The target is translation initiation factor IF-2 from Cyanobacteriota, possibly a single domain of it.

Target sequence: MGFANLSIAEVAADYDTSVTEVFQICDRLGIPYKNPQTRLALEDAKAIISEIMAHRPDSGTNHQEDLFSENQNSAS

Starting nanobody, numbered sequentially along the chain: QVQLVESGGGVVQTGDSLMLSCTVSGHTSSIKLAGWFRQTPRKQREFVAAILLIIDKTIYGNSVKGRFTVSRDNAKNMVYLRMNSLKPEDTAVYFCAVALRGSRKLSLEEKYSYWGQGTQVTVSS

In silico complex, binder last:
């Protein structure tokens, strides 16, 4: 199984965050972008997604494992 | 499109280990999540385990944490579920399923777009 190229907009949508937040992550990590359609190198996409997942404190920490699945205790 | 075929189910004893395999074929580059679910005849389908393929992050249902391990082999297009310390309550039909990139957060069945036909696991006391 492989990975298709991901744009910043696709990462934001797939991981339930905003393009603005992904841009902020890119700025912190030194990842260049032009617009939401910018395609990410695989290592950049991994770093961004790891950051999103690590900082899901969540706020929703107690409920946020739901990205993987729906369970009865979360509104998934 | 994506096709999924489970294998490795069978009858085992309480305390045994078993490994399920899921063969994934078709357009596999769009897959974001791979997961395992199980169903008994009179209960709703239960989430077992999943892996977020891009970063290898795993998550488990509470009833299987510490006993089951989800993994994958991208070169072989395989997803695995290793089940240790099996109990009679683990008896079920086990399904593998995948969610594609771009899928929205929906109900459980709508999030995972492709499902295998299932493999029976029976744990005898």

All structures and binding effects described here were predicted by computation, not measured.

## Variant 1

Leu52→Val in the binder's CDR2 and Gly102→Val in CDR3 made predicted binding much stronger. In a shifted pose, Val52 kept leucine's contact with target Phe68 and traded Tyr15 for Met53. Glycine had offered only a backbone hydrogen bond to target Asp14; Val102 bonded there too and packed against Tyr15 and Met53, plausibly covering a hydrophobic patch. Binder Lys32 also gained a salt bridge to target Asp14. Neither substitution was tested alone, and both entered the parent sequence.

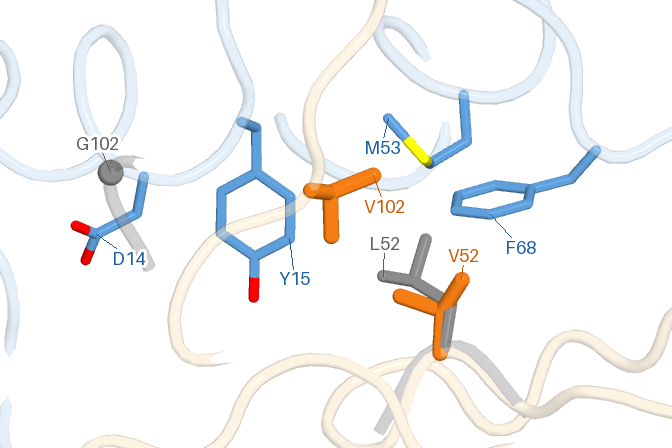
Gly102→Val and Leu52→Val near target Asp14, Tyr15, Met53 and Phe68, with the old binder laid onto the new pose (old side chains gray, new orange, target residues blue). Only one of the repeated predictions is pictured each time, with dashes for its possible hydrogen bonds; only those that persist from model to model count as bonds in the text.

## Variant 2

With Val52→Asn and Ser103→Asp, predicted binding was much weaker. No reliable pose emerged, so explanations are tentative. Asparagine put a polar group where valine had met target Met53 and Phe68, while aspartate brought negative charge to a CDR3 position beside target Asp16.

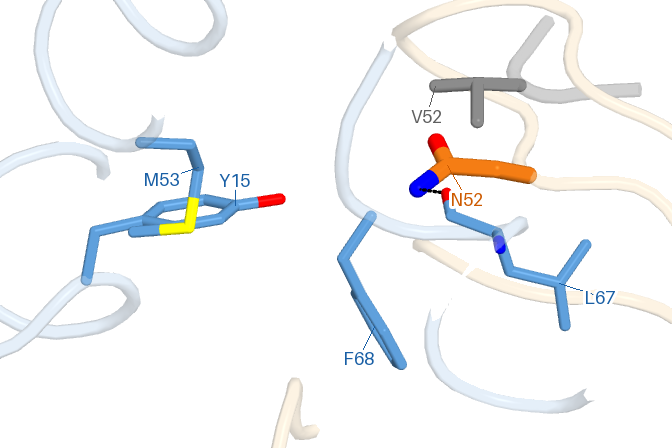
Val52→Asn with target Tyr15, Met53, Leu67 and Phe68.

## Variant 3

Ser29→Tyr in CDR1 and Leu53→Ser in CDR2 weakened predicted binding. Binder Leu53 had rested against target Met1 and Phe3, whereas serine only grazed Tyr15. Tyr29 brushed Met1 in place of serine's faint contacts with Gly2 and Phe3. The pose moved, and framework Asn74 and Asn77 lost hydrogen bonds to Met1, suggesting a looser hold on the target's N-terminus.

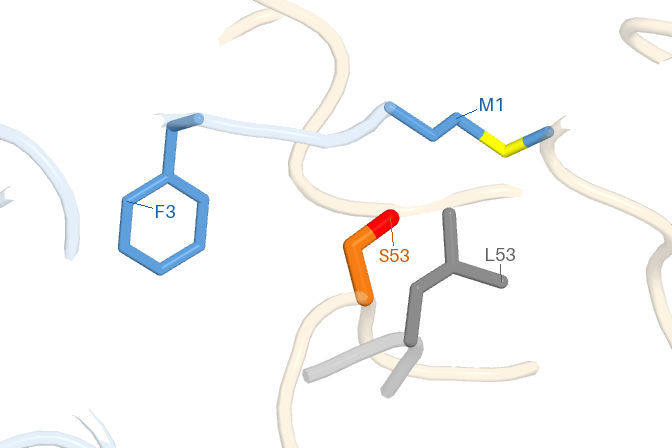
Leu53→Ser with target Met1 and Phe3.

## Variant 4

Predicted binding was weaker after Lys32→Ile in CDR1 and Leu108→Pro in CDR3. Isoleucine preserved lysine's packing on target Asp14 and Tyr15 but could not form the salt bridge to Asp14, a likely cost. Pro108 reached target Glu70, where leucine had lacked any stable contact.

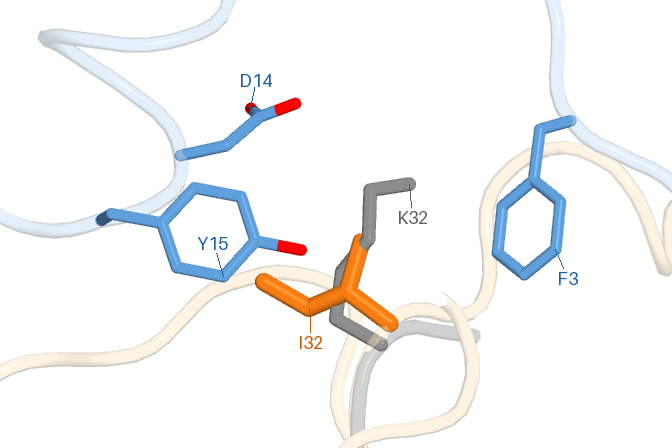
Lys32→Ile with target Phe3, Asp14 and Tyr15.

## Variant 5

Ser29→Asp and Leu106→Met gave stronger predicted binding. Where serine had only skimmed the target's N-terminal loop, Asp29 made a backbone-to-backbone hydrogen bond with Phe3, so any benefit may reflect loop positioning more than charge. In CDR3, flexible Met106 settled against target Met53, whereas leucine had no consistent partner. The pose shifted, also bringing framework Val24 onto target Met1. Both substitutions joined the parent sequence.

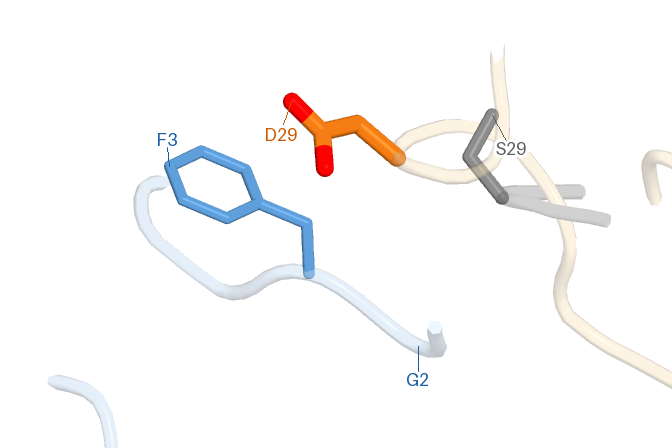
Ser29→Asp with target Gly2 and Phe3.

## Variant 6

Two CDR2 substitutions, Ile55→Met and Lys57→Asn, left predicted binding much weaker. Ile55 had lain against Lys46, Ile49 and Met53 on one face of a target helix; methionine met Ile49 and Ser50 instead. Branched isoleucine probably suited that surface better. Position 57 only brushed target Met53 before and after.

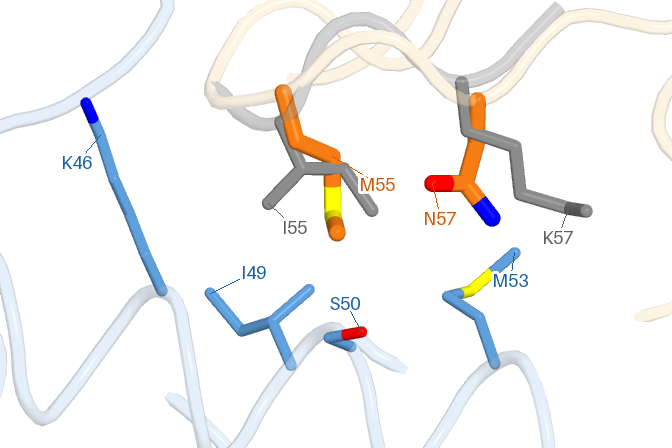
Ile55→Met and Lys57→Asn near target Lys46, Ile49, Ser50 and Met53, with the old binder laid onto the new pose.

## Variant 7

Ser103→Gly and Lys105→Ile, both in CDR3, left predicted binding essentially unchanged. Glycine stayed in marginal contact with target Asp16 and Arg56, as serine had, and Ile105 grazed Ser59 where lysine had no regular contact. Although binder Arg104 lost its backbone bond to target Asp16, neither replaced side chain seemed essential. The parent sequence was retained.

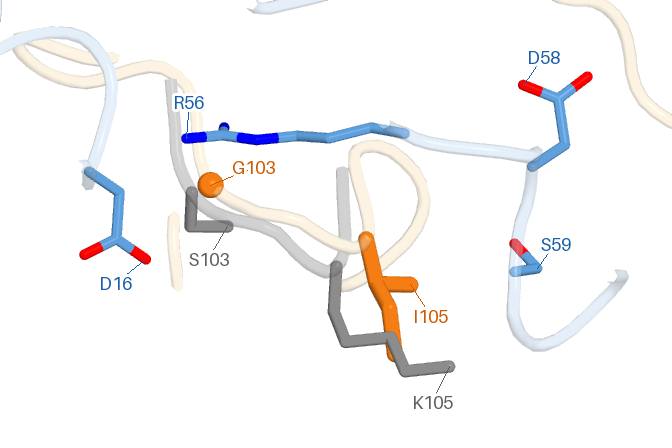
Lys105→Ile and Ser103→Gly with target Asp16, Arg56, Asp58 and Ser59.

## Variant 8

Thr28→Ile in CDR1, together with Ile55→Ala, produced weaker predicted binding. Position 28 remained at the fringe of target Met1 and Gly2. Alanine kept Ile49 but lost Lys46 and Met53, apparently too short to span the helix face. Framework Asn74 also let go of target Met1.

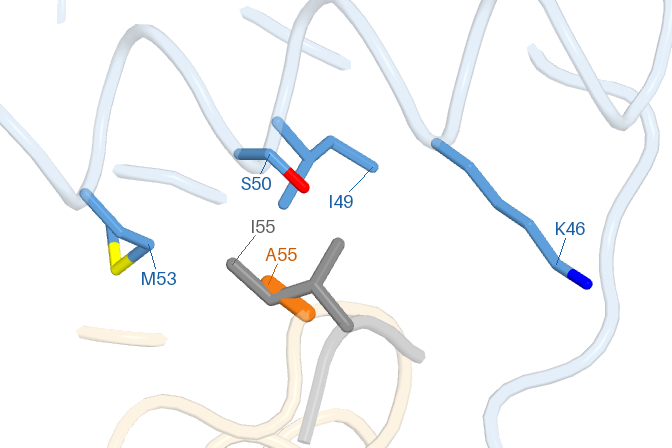
Ile55→Ala with target Lys46, Ile49, Ser50 and Met53.

## Variant 9

Predicted binding became much weaker with Val52→Met and Arg104→Tyr. In CDR3, Arg104 had formed hydrogen bonds and a salt bridge with target Asp16, despite lying near the positive Arg56. Tyrosine kept only the packing on Arg56. In the altered pose, Met52 pressed against target Met53 and Phe68, more than valine's by now light contacts, so losing Asp16 seemed the likelier cause.

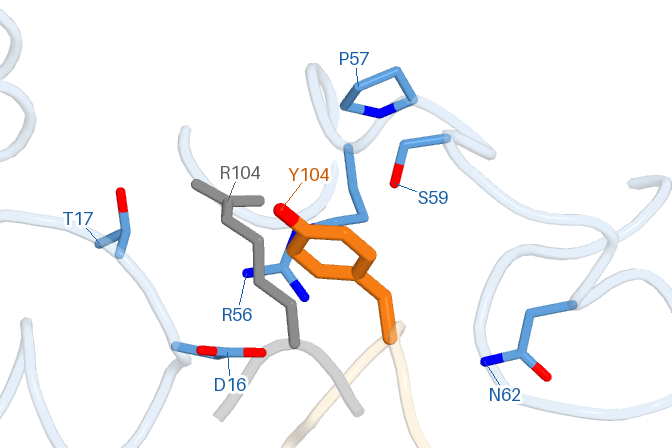
Arg104→Tyr with target Asp16, Thr17, Arg56, Pro57, Ser59 and Asn62.

## Variant 10

Ile55→Met, this time with Lys105→Arg, weakened predicted binding. Methionine held only target Ile49, giving up Lys46 and Met53, while Arg105 gained just a glancing contact with Asn62. The repeated loss suggested that shape mattered at binder position 55 beyond hydrophobicity.

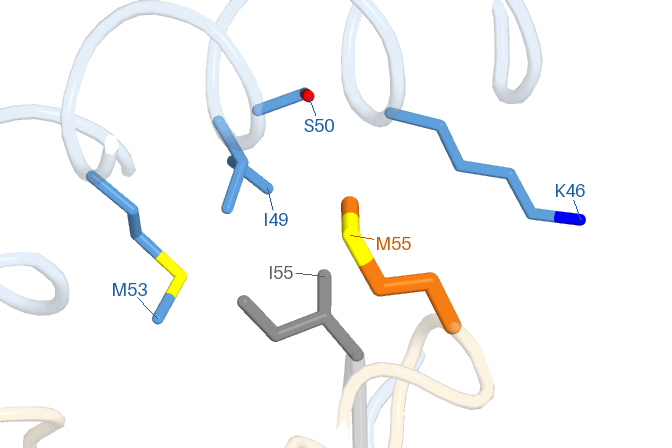
Ile55→Met with target Lys46, Ile49, Ser50 and Met53.

## Variant 11

The combination of Ile55→His and Lys57→Trp was predicted to bind much more weakly. No dependable pose was found. Polar histidine may have been a poor replacement against target Lys46, Ile49 and Met53, and tryptophan may have crowded a position that had only skirted Met53.

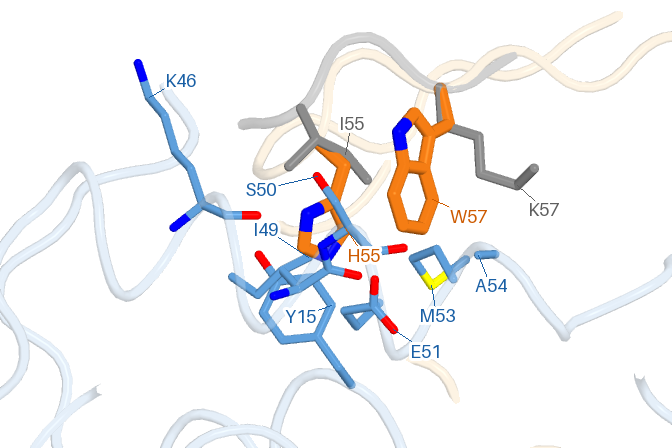
Ile55→His and Lys57→Trp laid onto the earlier design's pose, with target residues including Lys46, Ile49 and Met53.

## Variant 12

Val52→Trp and Ile54→His also made predicted binding much weaker. The pose was again uncertain. Binder Ile54 had packed on target Lys46 and Ile49, a nonpolar contact that histidine would probably make poorly, and tryptophan added considerable bulk near Tyr15 and Met53.

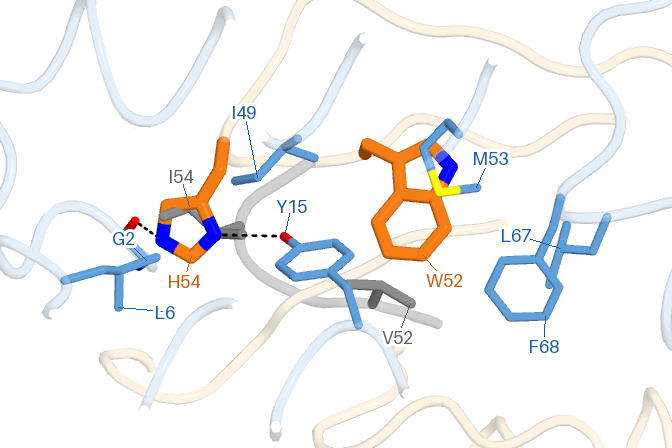
Ile54→His and Val52→Trp with target residues including Tyr15, Ile49, Met53 and Phe68.

## Variant 13

Stronger predicted binding followed Ile31→Val in CDR1 and Asp56→Gly in CDR2. Val31 kept isoleucine's backbone hydrogen bond with target Gly2, and binder position 56 had no lasting target contact in either form. The contacts did not explain the gain, though glycine might have eased the CDR2 turn. Both substitutions were carried into the parent sequence.

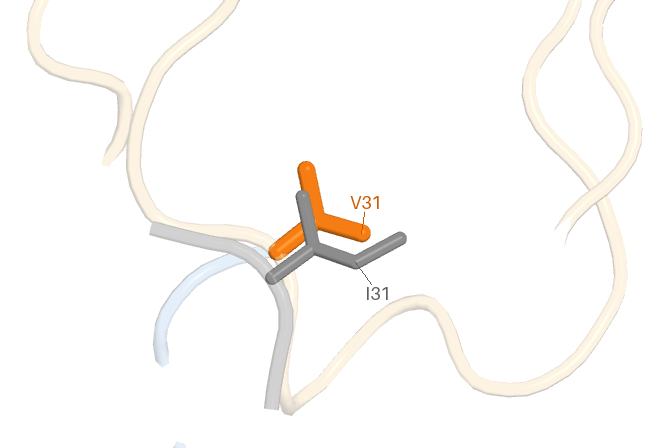
Ile31→Val, with no target residue close enough to be drawn.

## Variant 14

With Ile55→Phe and Ser103→Asp, predicted binding was much weaker. Phenylalanine covered target Ile49, Ser50 and Met53 in a shifted pose but lost Lys46. Asp103 placed its negative charge near target Asp16, which serine had merely brushed, and binder Arg104 lost its backbone bond to that residue. Both poorer fit and repulsion could have contributed.

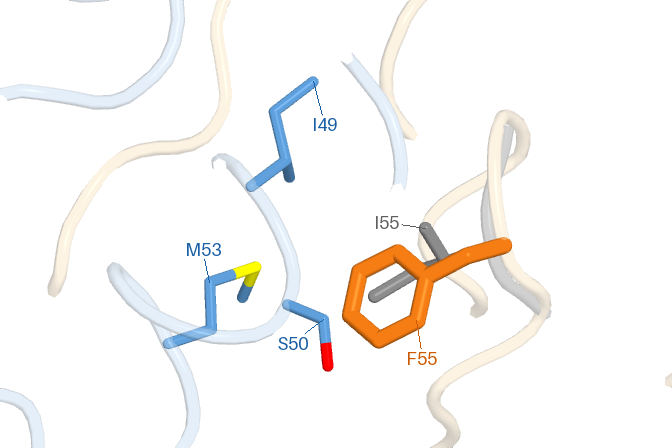
Ile55→Phe near target Ile49, Ser50 and Met53, with the old binder laid onto the new pose.

## Variant 15

Val52→Thr paired with Ser103→Asp resulted in much weaker predicted binding. There was no trustworthy pose to inspect. Threonine resembles valine in shape but would bring a hydroxyl near target Tyr15 and Met53. Every variant containing Asp103 had fared far worse, consistent with repulsion from target Asp16, although none isolated it.

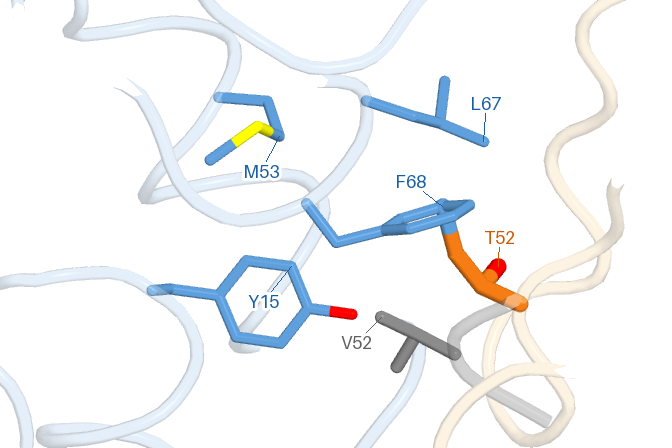
Val52→Thr with target Tyr15, Met53, Leu67 and Phe68.

## Variant 16

Lys32→Glu and Ser107→Thr made predicted binding much weaker. Glutamate hydrogen-bonded to target Tyr15, but replaced lysine's salt bridge to Asp14 with a like-charge approach and lost its bond to the Ala4 backbone. The pose shifted, and binder Asp29 lost its backbone pairing with target Gly2 and Phe3. In CDR3, Thr107 gave up only a faint contact with target Ser59, making the charge reversal the more probable cause.

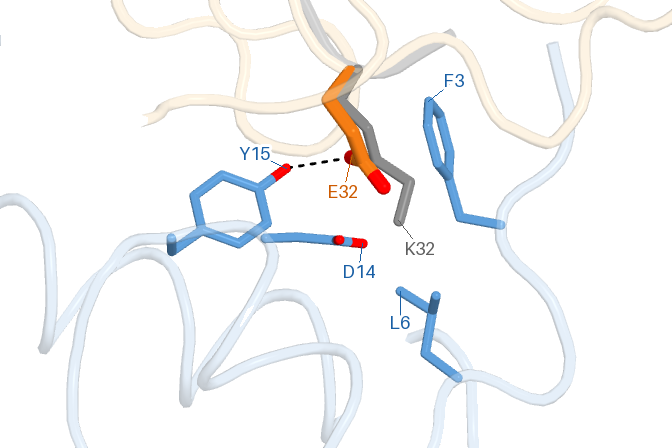
Lys32→Glu near target Phe3, Leu6, Asp14 and Tyr15, with the old binder laid onto the new pose.

## Overall design

Variant 13 was the best design, with a confidently modelled interface and much stronger predicted binding than the start. It carried Ser29→Asp, Ile31→Val, Leu52→Val, Asp56→Gly, Gly102→Val and Leu106→Met.

Final sequence: QVQLVESGGGVVQTGDSLMLSCTVSGHTDSVKLAGWFRQTPRKQREFVAAIVLIIGKTIYGNSVKGRFTVSRDNAKNMVYLRMNSLKPEDTAVYFCAVALRVSRKMSLEEKYSYWGQGTQVTVSS

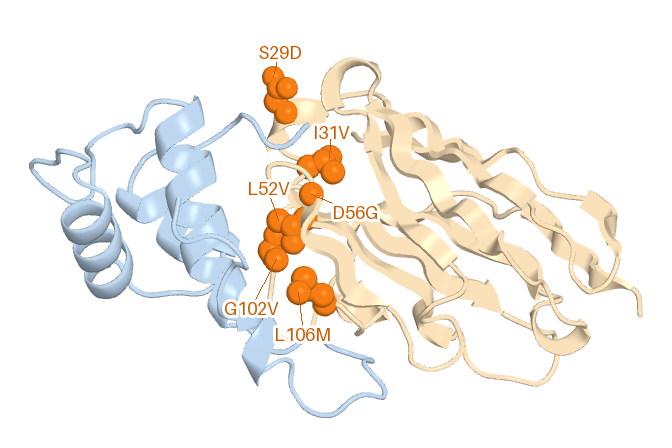
The whole final complex, with the target pale blue, the binder pale orange and side chains that differ from the start as orange spheres.

## What the target wants

Substitutions always came in pairs, so preferences at single positions remain inferences. The predictions favored branched hydrophobic side chains against the target helix bearing Lys46, Ile49 and Met53, supplied by binder Ile54 and Ile55. Every replacement at 55 lost that set of contacts or the pose itself. Binder Val102 covered target Tyr15 and Met53, with Met106 also on Met53 and compact Val52 nearby.

At the target's acidic residues, they favored positive partners: binder Lys32 for Asp14 and Arg104 beside Asp16. The target's N-terminal loop was held by backbone hydrogen bonds from binder Asp29 and Val31, with Leu53 and framework Val24, Asn74 and Asn77 against Met1.

Binder positions 103 and 105 tolerated glycine and isoleucine together. The predictions argued against negative charge at 32 or 103, removing the positive charge at 32 or 104, polar or larger replacements for Val52, polar residues at 53 or 54, and any tested departure from isoleucine at 55.